Substitutions in a nanobody designed against a DUF4142 protein

The target is the DUF4142 domain-containing protein of Xanthomonas campestris pv. campestris.

Target sequence: MTPSAIRSTLQALGALSVFHEQERTLAQLAVTKGAVGEVLEFARKMDQAHSAALTDLSRFGPDRSSAQAKSTLAQFETGRKRLDGLHAQEFEREYLQASVISHEKALAVLDAQVSSEPGSSDLGKELKRERDMIAEHLEHARGLKAKRTQTH

Starting nanobody, numbered sequentially along the chain: QVQLVESGGGLVQAGGSLRLACIASGRGFSKYTFAWFRQAPGKEREFVAAISWDDGSTYYGESVKGRFTISRDNAKNTVYLQMNRLKPEDTAVYFCAAELYLIGDVYDEVNYMFWGQGTQVTVSS

Computed backbone of the complex, before any changes:
């Protein structure tokens, strides 16, 4: 159990590392697709924040070659393929929805890891920081999504 | 944050029935895909059944199709596996698994991030 628990942690960190990389990739796609206004600002924030988080997490040895990390990548690739076929406001709506979903998934993983990791450890501090960041990103995406459904 | 606890296992004679329950604690129950997997001694874990988050579609392993039924009760945050016409070959530890907004193959255990501890089902001949 204890060696298995260590491997489980590194596999979860691997999935989180892929999540950050793929959020960066989706943000770059949003810029390439010509997102404007608040969606563009959100995408630029995602590009910067997740790039930094990817670097910060790397020192903890995420297992990016695990089946869990590969599954995370495959799920993102499916979503990215769908987004790549969209344009203009439909792209922006679906980009925000994809961001809400992916951040909710990452938050669930982070909540579990924060619960299991000593808060005073370097990893515990990093996980808490990332959880707070992801929660803020989620609320930002939800707010932008809500504005669009209120017909502006 | 989501925790899964299985119950309802036990000893039953061949031809009998059991109902397993998986109680999920945490937020967002209705947005999870749930699955049951089982593992017999010395064997790899195999897929039993799943119920999808988005439309409630159900999926079954070939060896249990027609005998087992997966269902969910959102009010009780509980997933059930009704197991009928049990065979000795169904003897295994049964695990509940869950994934938030699962996209992809419901049959593949690697797509599920959250797991319970398992409940033993023993079918005597």
């Amino acid at each position: 159990m204890t060696p298995s628990a260590i491997r489980s942690t590194l596999q979860a960190l691997g999935a989180l590392s892929v999540f950050h990389e793929q959020e960066r990739t989706l943000a770059q796609l949003a810029v390439t697709k010509g997102a404007v206004g608040e969606v563009l600002e959100f995408a630029r924030k995602m590009d910067q924040a997740h790039s930094a988080a990817l670097t910060d997490l790397s020192r903890f040895g995420p297992d990016r070659s695990s089946a869990q990390a590969k599954s995370t990548l495959a799920q993102f690739e499916t979503g990215r393929k769908r987004l790549d076929g969209l344009h203009a406001q439909e792209f922006e709506r679906e980009y925000l929805q994809a961001s809400v979903i992916s951040h909710e998934k990452a938050l669930a993983v982070l909540d579990a890891q924060v619960s299991s990791e000593p808060g005073s450890s370097d990893l515990g501090k990093e996980l808490k920081r990332e959880r707070d960041m992801i929660a803020e990103h989620l609320e930002h995406a939800r707010g932008l999504k809500a504005k669009r459904t209120q017909t502006h | 944050q989501v925790q899964l606890v299985e119950s309802g296992g036990g000893l039953v004679q061949a031809g009998g029935s059991l109902r397993l329950a998986c109680i999920a604690s945490g937020r967002g129950f209705s947005k999870y895909t749930f699955a049951w997997f089982r593992q017999a001694p010395g064997k790899e874990r195999e897929f039993v059944a799943a119920i999808s988050w988005d439309d409630g579609s159900t999926y079954y392993g070939e060896s249990v199709k027609g005998r087992f039924t997966i269902s969910r009760d959102n009010a009780k945050n509980t997933v059930y596996l009704q197991m009928n016409r049990l065979k000795p070959e169904d003897t295994a530890v049964y695990f509940c698994a869950a994934e938030l907004y699962l996209i992809g193959d419901v049959y593949d255990e690697v797509n599920y991030m959250f797991w319970g501890q398992g409940t033993q089902v023993t079918v005597s001949s």

Nothing here is measured: all structures and effects on binding are computed predictions.

Is the interaction with the target likely to be reinforced by N111->K in the nanobody's CDR3 loop?

Prediction: No, likely undermined severely. N111 hydrogen-bonds to target S71, and with lysine the nanobody cannot be placed reliably. A long, charged side chain may fit poorly against this helix. The starting design remains the current lead.

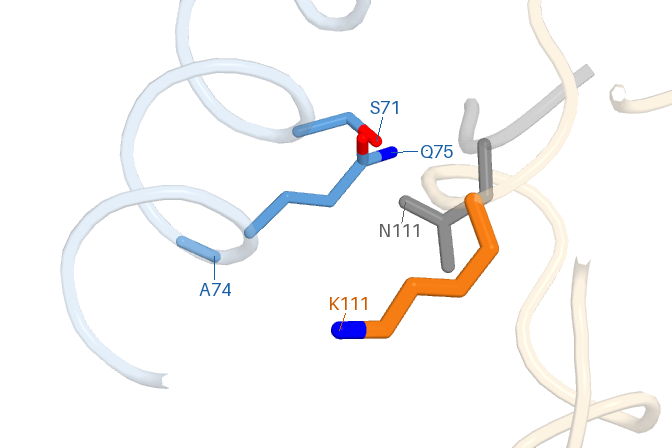
N111->K beside target S71, A74 and Q75, with the old side chain gray, the new one orange and target residues blue. Only one of the repeated predictions is pictured each time, with dashes for its possible hydrogen bonds; a bond that most other predictions lack is treated as absent in the text.

What is the net effect on binding of Y32->L in CDR1?

Prediction: A large net loss. Y32 only grazes target A108, yet the variant has no dependable docking arrangement. So slight a contact does not explain the loss.

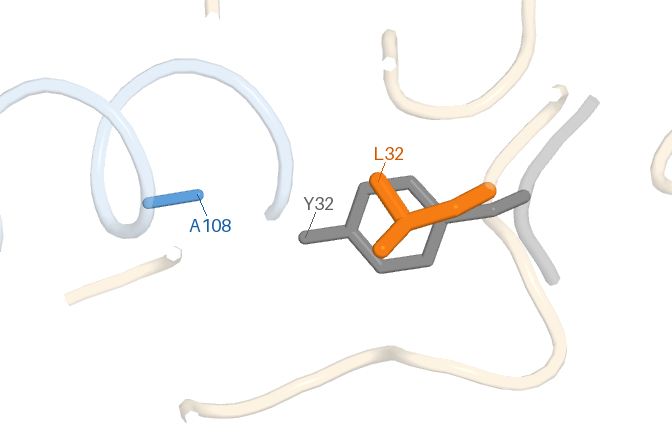
Y32->L beside target A108.

Tighter or looser binding after V110->T in CDR3?

Prediction: Looser. V110 rests against target A67, whereas the variant's placement is uncertain. Threonine swaps a methyl for a hydroxyl at similar size, which suggests that this spot prefers a nonpolar surface.

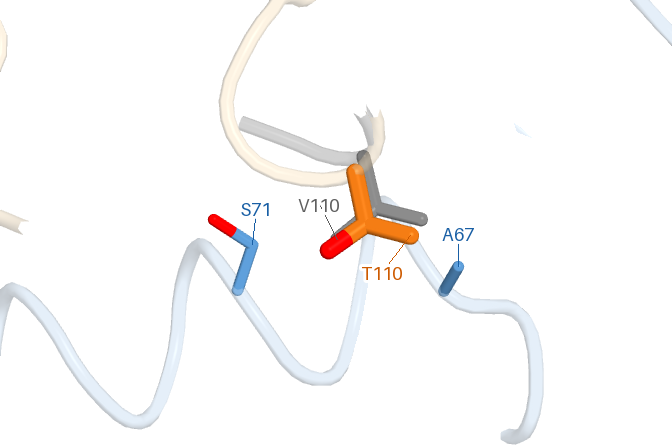
V110->T with target A67 and S71.

Is the interaction likely to be reinforced by E99->H in CDR3?

Prediction: No, likely undermined badly. E99 forms a salt bridge with target K105, and no convincing complex emerges with histidine. Losing the negative charge opposite that lysine is a plausible cause.

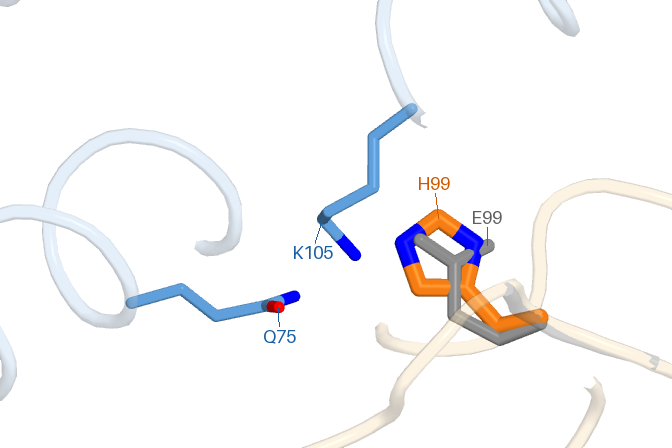
E99->H, laid onto the earlier design's pose, with target Q75 and K105.

What is the net effect on binding of Y101->R in CDR3?

Prediction: A large net loss. Y101 lies against target I101, E104 and K105 and hydrogen-bonds to E104. The variant finds no clear binding position, perhaps because a flexible, charged chain cannot replace the ring's broad packing surface.

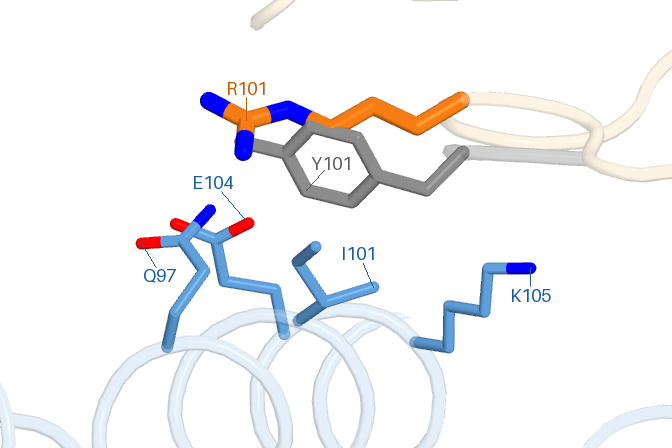
Y101->R with target Q97, I101, E104 and K105.

Tighter or looser binding after E99->D in CDR3?

Prediction: Much tighter. Aspartate keeps the salt bridge to target K105 and adds a hydrogen bond to Q75. Binder V110 moves from target A67 to K70 and A74 and gains a backbone hydrogen bond with S71. Meanwhile, binder Y101 stops packing against target K105, and binder N111 loses its bond to S71. The shorter acid seems to let the loop settle more favorably while preserving the charge pair. This variant becomes the current lead.

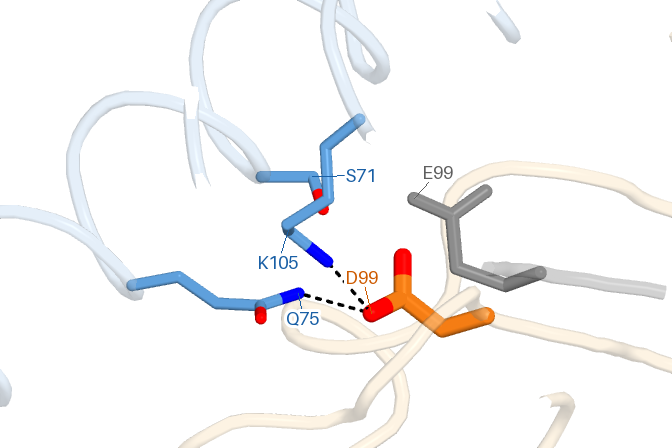
E99->D with target S71, Q75 and K105.

Is the interaction likely to be reinforced by adding Y107->R in CDR3 to the current lead?

Prediction: No, likely undermined. Neither side chain makes lasting contact with the target, so the contacts leave this result unexplained.

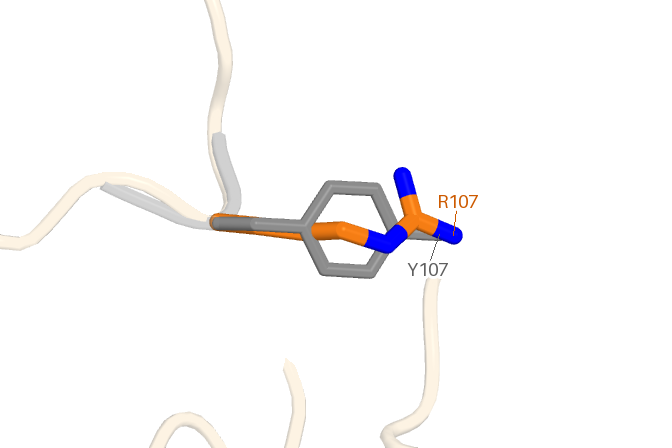
Y107->R, with no target residue near enough to draw.

What is the net effect on binding of D54->N in CDR2?

Prediction: Essentially no net effect. Neither the acid nor the amide engages the target consistently, so the charge here appears to matter little. The current lead keeps D54.

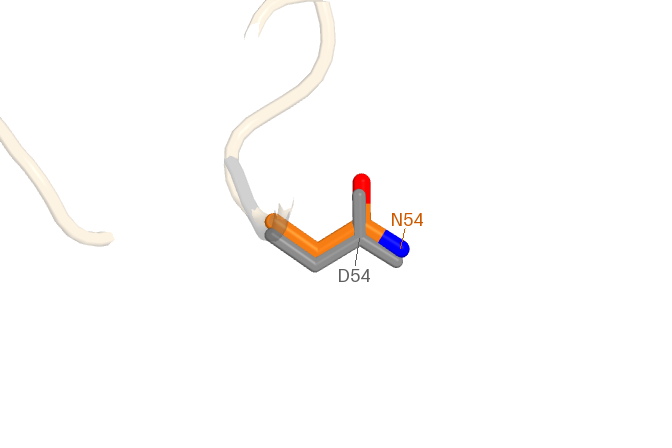
D54->N, with no target residue near enough to draw.

Tighter or looser binding after Y101->R, now with D99 in place?

Prediction: Looser. Arginine still lies against target I101 and E104, and the hydrogen bond to E104 becomes a salt bridge. However, binder F114 loses its packing against target A108 and V109. The new charge pair apparently does not make up for losing the ring and those nonpolar contacts.

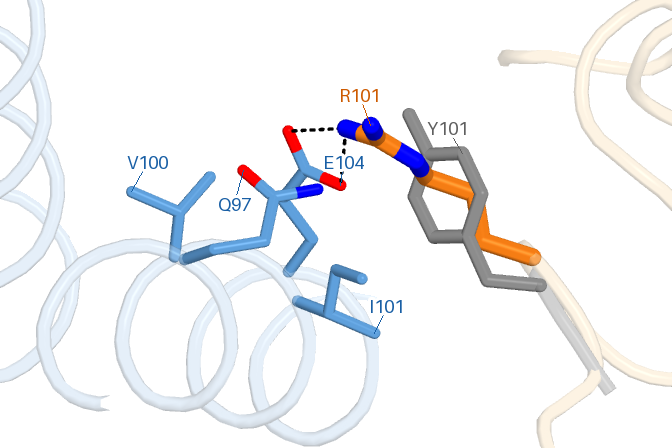
Y101->R with target Q97, V100, I101 and E104.

Is the interaction likely to be reinforced by F114->Y in CDR3?

Prediction: No, likely undermined. F114 sits against target A108 and V109, while tyrosine merely brushes V109. Packing also disappears between binder L100 and target E104, and between binder M113 and target V109. The added hydroxyl probably suits this nonpolar patch poorly.

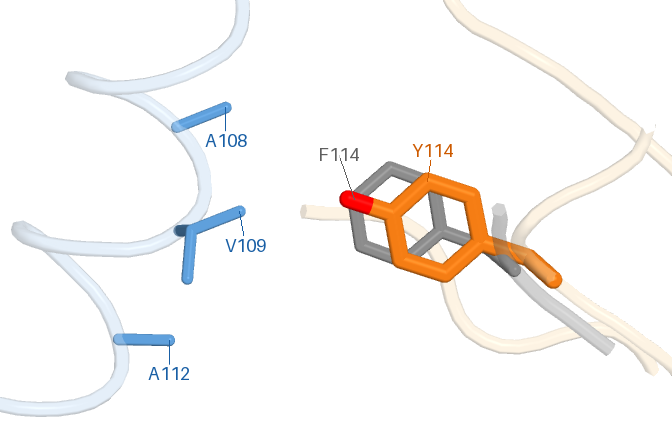
F114->Y with target A108, V109 and A112.

What is the net effect on binding of I103->R in CDR3?

Prediction: A large net loss. I103 nestles against target Q75 and T78 and makes a backbone hydrogen bond with Q75. With arginine, the complex is poorly defined. Its length or charge may be hard to accommodate where a compact hydrophobic group fits.

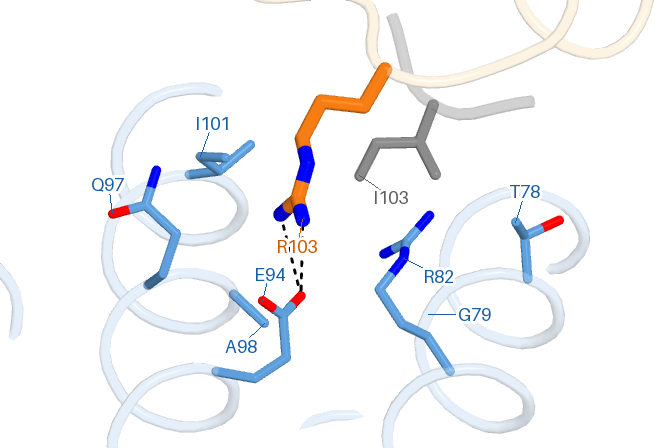
I103->R with nearby target residues, including T78, R82, E94 and I101.

Tighter or looser binding after Y112->K in CDR3?

Prediction: Much looser. Y112 has only glancing contact with target S71, but the lysine variant cannot be docked with any certainty. The ring might support the loop's shape, though the contacts do not establish this.

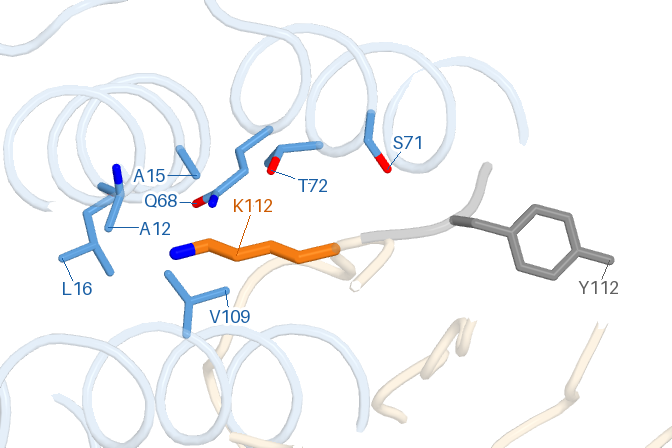
Y112->K, laid onto the earlier design's pose, with target residues including Q68, S71, T72 and V109.

Is the interaction likely to be reinforced by D99->G in CDR3?

Prediction: No, likely undermined severely. Glycine removes the side chain that links to target Q75 and K105, and no reliable binding arrangement remains. It may also make the loop more flexible, compounding the loss of the acid.

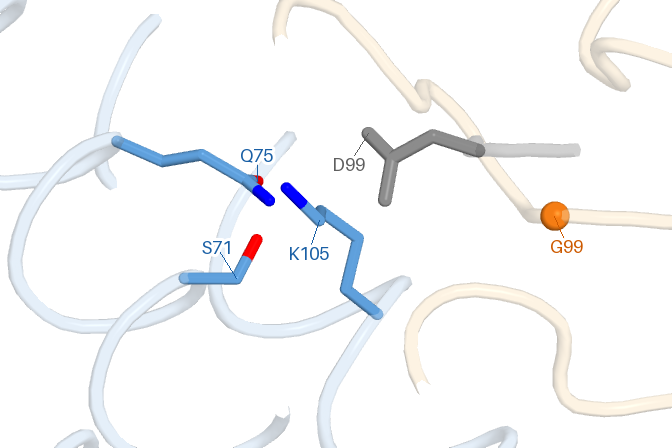
D99->G with target S71, Q75 and K105.

What is the net effect on binding of R27->E in CDR1?

Prediction: A net loss. R27 forms a salt bridge with target D111, despite lying near the positively charged target R131. Glutamate holds on to neither, and binder F114 loses contact with target V109. The attraction to D111 seems worth more than relief from the nearby like charge.

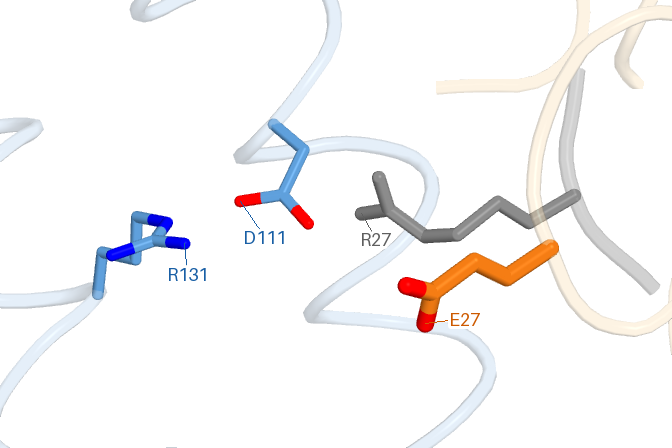
R27->E with target D111 and R131.

Tighter or looser binding after L102->W in CDR3?

Prediction: Much looser. L102 just skims target Q75, and tryptophan leaves the nanobody's position unresolved. The bulky ring may crowd the loop, but that faint contact alone cannot account for the result.

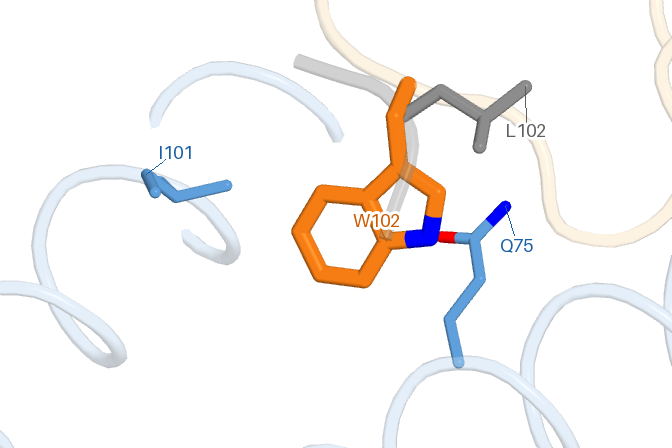
L102->W with target Q75 and I101.

Is the interaction likely to be reinforced by I103->S in CDR3?

Prediction: No, likely undermined badly. Serine removes most of the surface that meets target Q75 and T78, and the variant has no well-defined place on the target. Since both a small polar residue and a long charged one fare poorly, isoleucine's hydrophobic bulk probably matters.

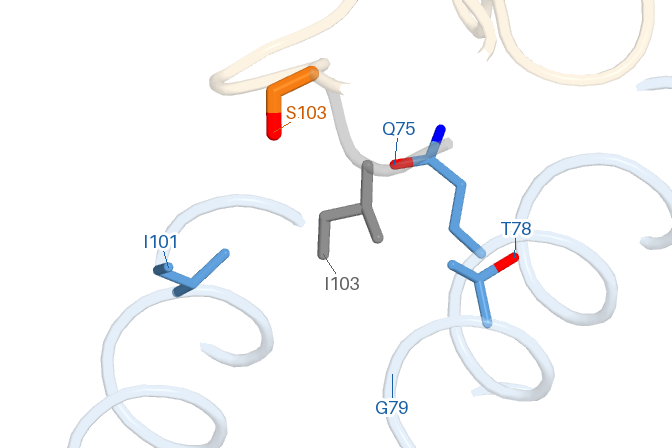
I103->S, laid onto the earlier design's pose, with target Q75, T78, G79 and I101.

What is the net effect on binding of N111->F in CDR3?

Prediction: A net gain. In the current lead, N111 makes a backbone hydrogen bond with target Q75. Phenylalanine keeps it and adds packing against A74 and Q75, although binder I103 gives up its bond and packing with Q75. Laying a neutral ring against the helix apparently outweighs that cost. This variant, carrying E99->D + N111->F, becomes the current lead.

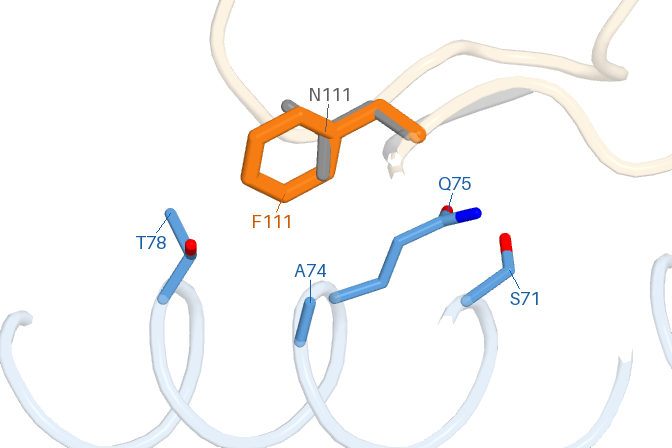
N111->F with target S71, A74, Q75 and T78.

Tighter or looser binding after D99->V in CDR3?

Prediction: Looser. Valine loses the hydrogen bond to target Q75 and the salt bridge to K105, and only lightly touches S71 and Q75. Binder Y101 gains packing and a backbone hydrogen bond with target K105, and binder I103 regains its backbone bond with Q75. In exchange, target E104 loses its packing with binder L100 and its hydrogen bond with Y101, and binder V110 loses its backbone bond with S71. The rearrangement does not appear to compensate for the missing acid, and D99 stays.

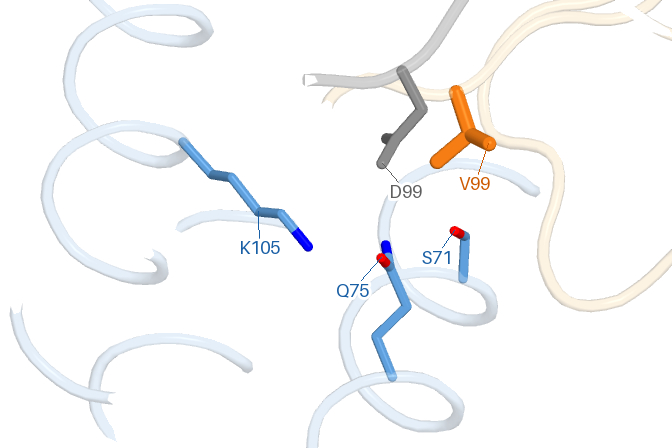
D99->V with target S71, Q75 and K105.

The best design overall carries E99->D + N111->F. It is predicted to bind far better than the starting nanobody, with moderate confidence in the modelled interface.

Final sequence: QVQLVESGGGLVQAGGSLRLACIASGRGFSKYTFAWFRQAPGKEREFVAAISWDDGSTYYGESVKGRFTISRDNAKNTVYLQMNRLKPEDTAVYFCAADLYLIGDVYDEVFYMFWGQGTQVTVSS

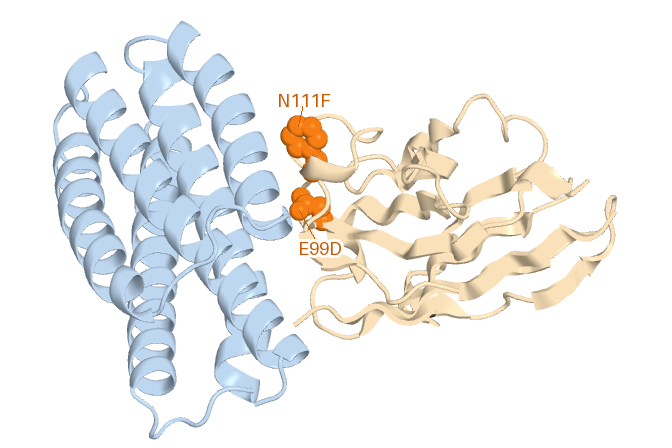
The whole final complex, with the target pale blue, the binder pale orange and the side chains from E99->D + N111->F as orange spheres.

The predictions favor a binder that meets this target's helices mainly through CDR3. Binder position 99 needs an acid opposite target K105, preferably aspartate, which also bonds to Q75. Around it, the favored side chains are hydrophobic or aromatic: tyrosine at 101 against target I101 and E104, isoleucine at 103 against T78, valine at 110 against K70 and A74, phenylalanine at 111 against A74 and Q75, and phenylalanine at 114 against A108 and V109. Binder Q1, L100 and M113 also contribute packing, but alternatives there are untested.

The predictions argue against removing the acid at binder position 99, putting a positive charge at 101, 103 or 111, adding a hydroxyl at 103, 110 or 114, or reversing the charge at 27. They also favor keeping binder Y32, L102, Y107 and Y112, where substitution is costly despite little or no direct contact with the target.